A nanobody against a DUF6894 family protein from Ancylobacter

The starting design was a 120-residue nanobody (VHH), modelled with CDR2 lying across a helix and a strand of its target and CDR3 reaching the loops nearby. The target was a DUF6894 family protein from Ancylobacter, possibly a single domain of it. All structures were computed, as was every verdict on whether a substitution strengthened, weakened or maintained binding; nothing was measured.

Target sequence: MPIYSFKWSGEELPTEVDLPDEHAAWSEAVMTLGQMLRELDGSFPTEGELEMEVQSETGATVGWISVKTGKGRPPSTHQE

Starting nanobody: QVQLQESGGGLVQAGGSLRLSCAASGSTSSIISTGWYRQAPGKEREFVAGIQVSGLTYYADSVKGRFTISRDNDTVYLQMNSLKPEDTAVYYCAAEAVNLSSNAYVGTYWGQGTQVTVSS

Modelled complex:
Amino acid sequence: MPIYSFKWSGEELPTEVDLPDEHAAWSEAVMTLGQMLRELDGSFPTEGELEMEVQSETGATVGWISVKTGKGRPPSTHQE
Amino acid sequence: QVQLQESGGGLVQAGGSLRLSCAASGSTSSIISTGWYRQAPGKEREFVAGIQVSGLTYYADSVKGRFTISRDNDTVYLQMNSLKPEDTAVYYCAAEAVNLSSNAYVGTYWGQGTQVTVSS
């Protein structure tokens, strides 16, 4: 069973997990993020950023999720 | 922010069982994952088993089928069955937890360890 790694912002020791494929790895990443946010019970800062990256066992990036919060209108990311 | 207290280590004969406990306190709602690591004399610390806040469990190949990690509230357990002399080590509990700031990050928190000795 392939190994996938999950690395959070600032984390020194990424989690390595046996999962059947990239779809399972991505689903686990989403589920972990969702449960983490739920456990915080609304305490995530109004201005903050947290990122998690999923990598395959070869080191290729499967995907990433960034949670960014801010006051006012969100900045445009359409460029360049 | 998170404190971890291990218990349940001891001396057991090969083929026997032990159950380790890791009680978390402090900012436990920020914990993303909890795991067990072990270090035998003269060896590097190695991963044993982990559980994510999602409920997913995962294991090192050397313990699959013999060890089971579980969580009940703020306490994580490691049930160790069919123990071998090679399992002799200090077992450490570790938690990955979110530090909530404008640049949020995940930090690692360690317990002090509990000795497991498996006699042949």

Residues are numbered sequentially along each chain, without an antibody numbering scheme. The nanobody's V53 and S54 met the target helix, while its L56 and Y58 rested on strand residue V17. Binder I32 and V106 packed against target W8, and binder K64 formed a salt bridge with target D18. Each mutant was compared with the parent sequence, meaning the best design up to that point.

The first mutant was S54T/E96K. Binder S54 had hydrogen-bonded to target E28 and touched M31, while binder E96 sat against the like-charged target E11. The pair was expected to enhance affinity and became the parent sequence. T54 kept the hydrogen bond and packed more broadly on the helix. K96 formed a salt bridge with E11 and hydrogen bonds to target T15 and the L13 backbone. Turning repulsion into attraction was a plausible cause, although neither substitution was tested alone.

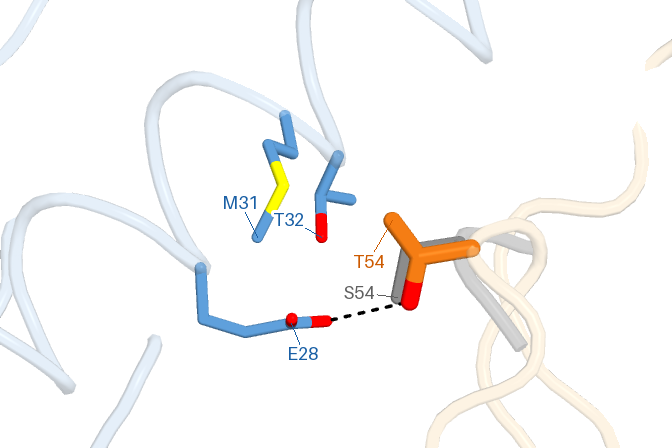
S54T beside target E28, M31 and T32, with the old side chain gray, the new one orange and target residues blue. Each close-up shows one of several predicted models, with close polar atoms joined by dashes; the discussion ignores those that don't recur across predictions.

T54A removed the hydroxyl that bonded to target E28 and trimmed the side chain lying against M31 and T32. Predicted affinity was essentially unchanged, so threonine stayed. Alanine retained only the M31 contact, suggesting that the hydrogen bond contributed little.

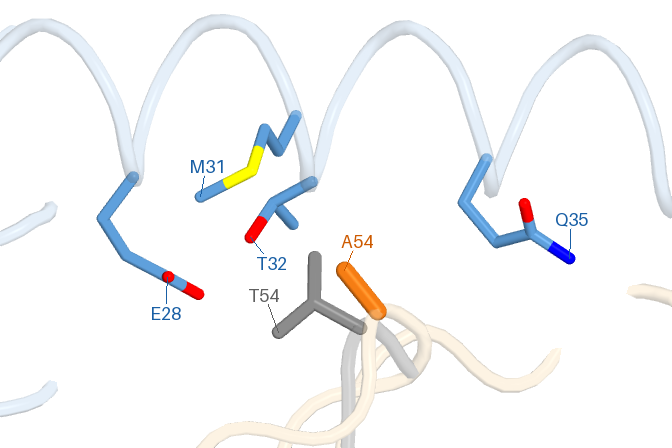
T54A with target E28, M31, T32 and Q35.

Y105H replaced a CDR3 tyrosine that grazed target S9, G10 and L50. It was expected to preserve affinity and was not adopted. Histidine likewise only brushed S9 and L50, as might be expected at the edge of an interface.

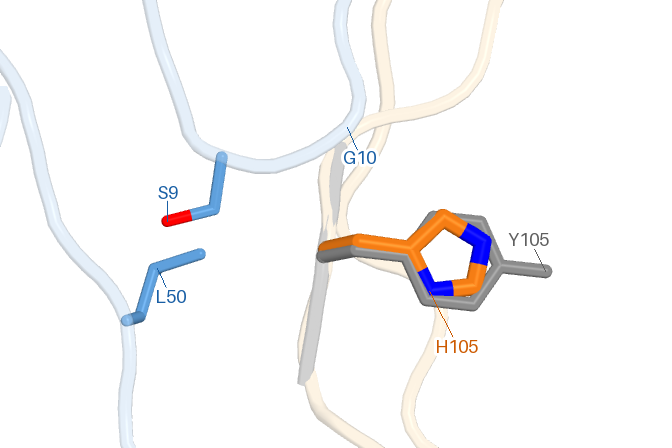
Y105H near target S9, G10 and L50.

I32N/T54H/Y58S/S102N altered all three CDRs. Binder I32 had packed on target W8 and M36, T54 on the helix, and Y58 on T15 and V17, while S102 hardly reached E47. This mutant was expected to reduce affinity sharply and was discarded. No reliable bound arrangement emerged. Polar replacements for I32 and Y58 may have stripped away hydrophobic packing, but the blame could not be divided.

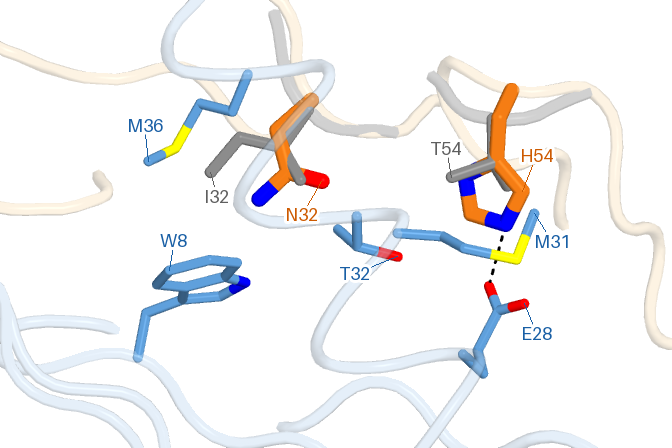
T54H and I32N with target W8, E28, M31, T32 and M36.

L56I exchanged the leucine resting on target E28 for its isomer. A large reduction in affinity was expected, and leucine remained. Isoleucine still packed on E28, so the contacts did not explain the loss. Branching nearer the backbone may have suited this part of CDR2 poorly.

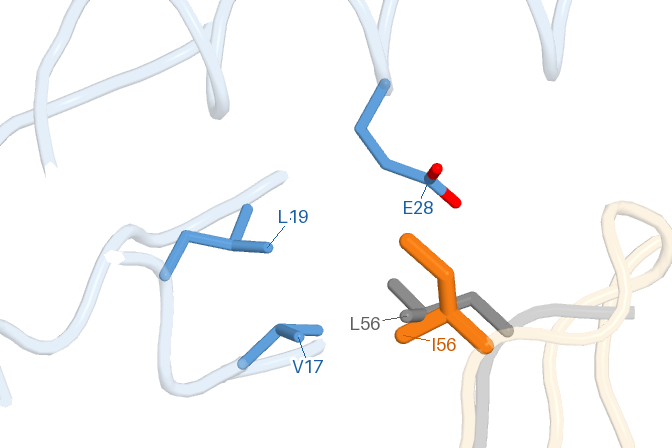
L56I beside target V17, L19 and E28.

Y58V shortened the side chain spanning target T15 and V17. It was expected to reduce affinity greatly and was dropped. Valine held V17, which binder L56 now also touched, but lost T15. Covering this stretch of strand probably required the broad face of the ring.

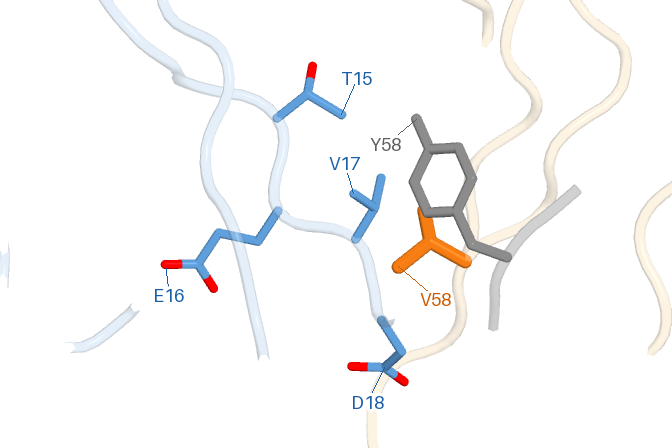
Y58V with target T15, E16, V17 and D18.

S30W/A104H enlarged a serine that skimmed target L40 and an alanine packed against target F44 and L50. The expectation was reduced affinity, and the parent sequence stood. W30 reached target L40 and S43, but binder L100 lost those same partners, and H104 found no stable contact. Tryptophan may simply have displaced L100, while the more polar histidine may have fitted the hydrophobic patch badly.

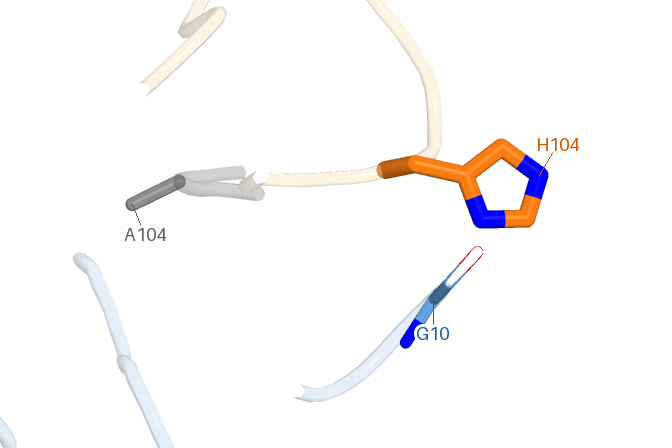
A104H near target G10, with the old binder laid onto the new pose.

S101N changed a CDR3 residue with no persistent target contact. Affinity was expected to hold level, and serine was kept. Asparagine did not engage the target either, which probably explained the tolerance.

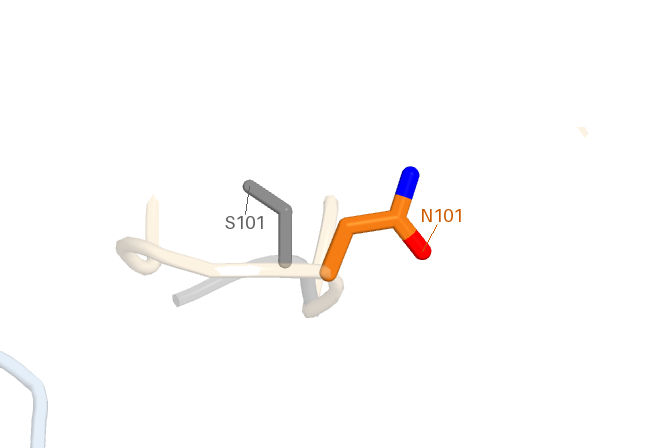
S101N, with no target residue close enough to be drawn.

I32F/V53L enlarged two hydrophobic residues, the first against target W8 and M36 and the second against T32 and Q35. No appreciable change in affinity was expected, and neither was carried forward. F32 kept the same partners, while L53 shifted along the helix to Q35, M36 and E39. Binder V106 lost its backbone hydrogen bond to target S9. The extra bulk seemed to rearrange contacts without a net benefit.

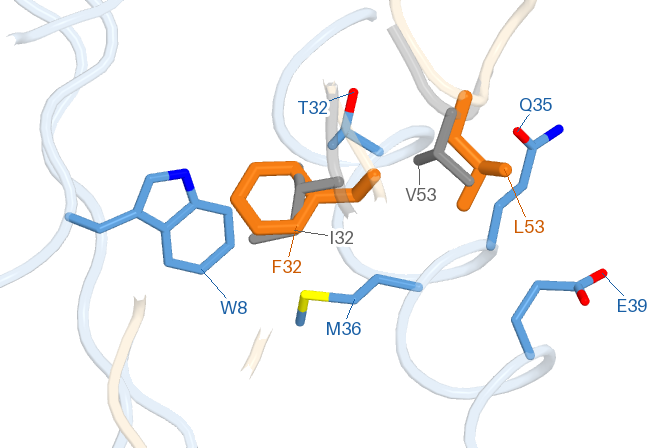
V53L and I32F with target W8, T32, Q35, M36 and E39.

Next came S33P/T54S/K96A/V98I. Binder S33 had just reached target T15, T54 lay on the helix, K96 paired with E11, and V98 packed on M36. The combination was expected to reduce affinity severely and was rejected. The complex could not be modelled with confidence. Losing the salt bridge or constraining CDR1 with proline could each have contributed, but neither was isolated.

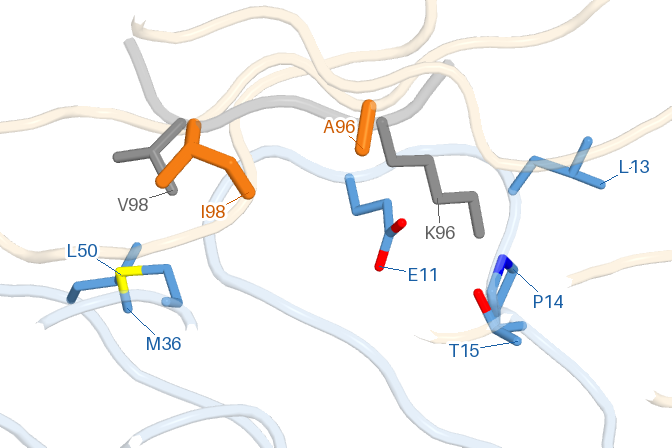
K96A and V98I with target E11, L13, P14, T15, M36 and L50, the mutant laid onto the earlier design's pose.

Q52F replaced a CDR2 glutamine in only glancing contact with target T15, E28 and T32. This single substitution was expected to enhance affinity and entered the parent sequence. The ring packed on target F6, T15, V17 and E28, and binder L56 gained contact with L19, although K96 lost its bond to the L13 backbone. Phenylalanine apparently filled a partly hydrophobic space between the strands and the helix that glutamine had left underused.

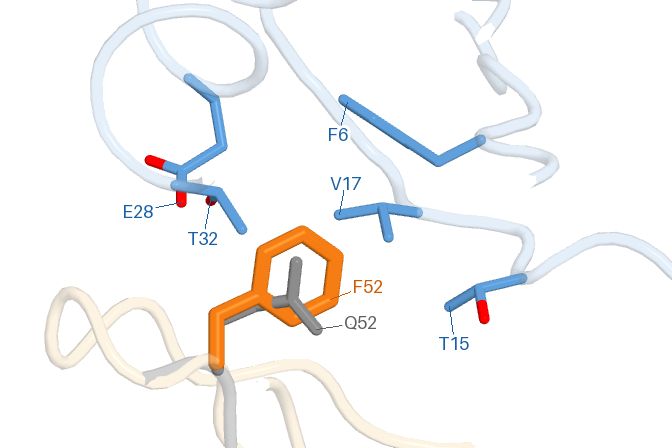
Q52F among target F6, T15, V17, E28 and T32.

Y105R placed a positive charge where tyrosine lightly met target S9, G10 and L50. Expected affinity stayed about the same, so tyrosine was retained. Arginine merely brushed S9 and found no acidic partner, again suggesting a permissive position.

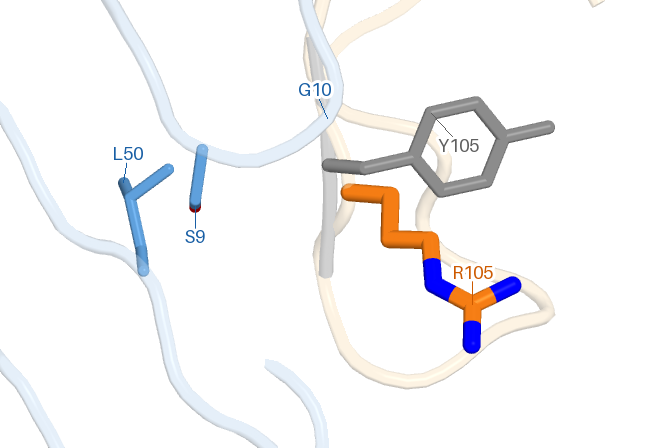
Y105R near target S9, G10 and L50.

K96N/N103Q replaced the lysine bonded to target E11 and T15, along with an asparagine at the fringe of target G48 and E49. This pair was expected to reduce affinity and was set aside. N96 hydrogen-bonded to E11 and the L13 backbone but could not form a salt bridge, and Q103 made no lasting contact. The missing charge was the likelier cause, though the two effects were not separated.

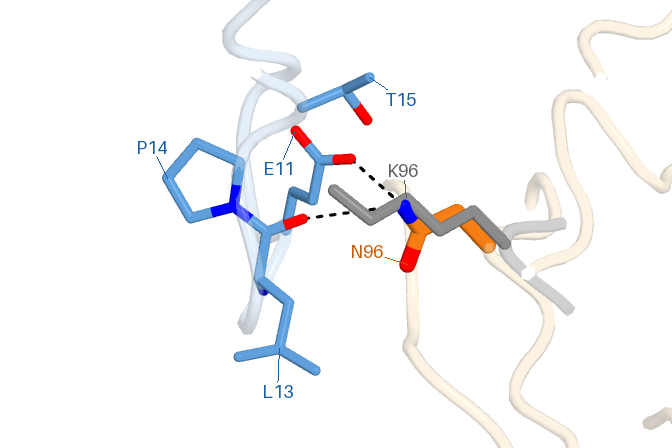
K96N beside target E11, L13, P14 and T15.

S29A/V53G/V98T/S101T changed two valines, V53 on target T32 and Q35 and V98 on M36 and L50, plus serines that skirted E39 and L40 (S29) and P45 (S101). Reduced affinity was expected, and the parent sequence was kept. G53 made a backbone hydrogen bond to Q35 but had no side chain to pack, T98 held only M36, and A29 and T101 had no steady partners. The loss of hydrophobic surface at the valines probably outweighed the new bonding.

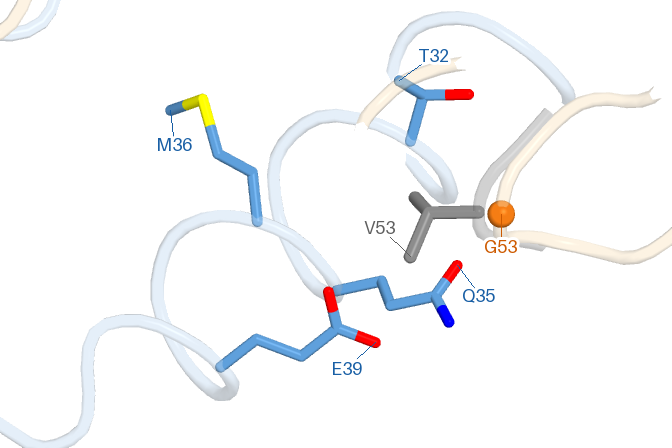
V53G with target T32, Q35, M36 and E39.

In V53I/S101D/A104L/G107S, the original V53 had packed on target T32 and Q35 and A104 on F44 and L50, while S101 grazed P45 and G107 had no steady partner. The mutant was expected to enhance affinity and became the parent sequence. I53 packed on Q35 and M36, with a backbone hydrogen bond to Q35. L104 spread across F44, P45, G48 and E49, and binder Y105 settled onto S9 and G10, although L100 lost S43 and F44. D101 and S107 made no stable contacts, so the larger aliphatic residues were the likelier contributors, but no substitution could be credited individually.

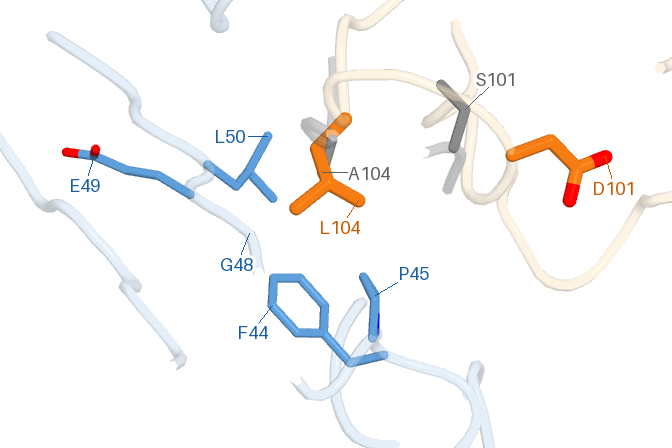
A104L and S101D with target F44, P45, G48, E49 and L50.

F52I/I53H/L56F/L104V altered the ring lying between strands and helix, the isoleucine on target Q35 and M36, the leucine on L19 and E28, and the leucine around F44 and P45. A steep reduction in affinity was expected, and the mutant was not kept. I52 lost F6, T15 and V17, and H53 traded its helix packing for a hydrogen bond to E39. F56 added V17, while V104 gave up G48 and E49 for L50. Weaker packing at binder positions 52 and 53 was a reasonable explanation, though an untested one.

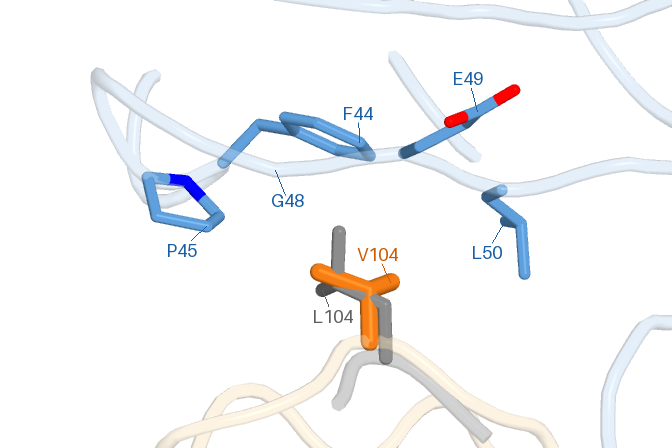
L104V with target F44, P45, G48, E49 and L50.

The best design overall therefore carried Q52F/V53I/S54T/E96K/S101D/A104L/G107S. It was expected to enhance affinity greatly over the starting nanobody, and its interface was modelled with confidence.

Final nanobody: QVQLQESGGGLVQAGGSLRLSCAASGSTSSIISTGWYRQAPGKEREFVAGIFITGLTYYADSVKGRFTISRDNDTVYLQMNSLKPEDTAVYYCAAKAVNLDSNLYVSTYWGQGTQVTVSS

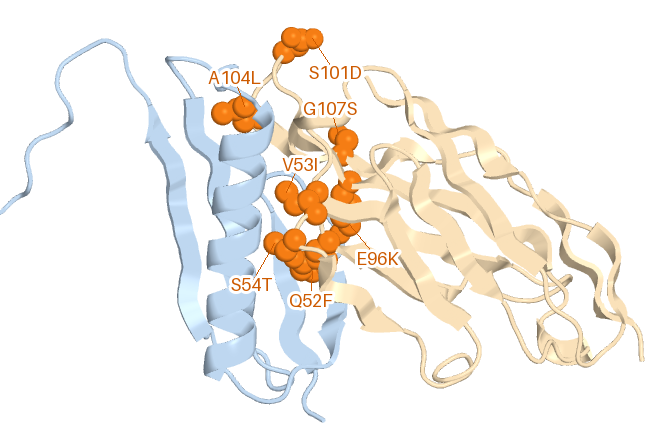
The final complex, with the target pale blue, the binder pale orange and side chains that differ from the start as orange spheres.

For this target, the predictions favored broad hydrophobic packing from CDR2 together with a positive charge facing E11. The clearest single-substitution evidence supported phenylalanine at binder position 52 against target F6, T15 and V17, leucine at 56 beside E28, and tyrosine at 58 across T15 and V17. Evidence from combined substitutions favored lysine at 96, an aliphatic residue at 53 on the helix, and leucine at 104 over F44 and P45. Hydrophobic residues at binder positions 32, 98 and 106 covered target W8 and M36, while positions 54, 101 and 105 tolerated the replacements tried singly. The predictions argued against isoleucine at 56 and valine at 58 and, less directly, against an acidic or neutral residue at 96 or exchanging hydrophobic packing for polar contacts.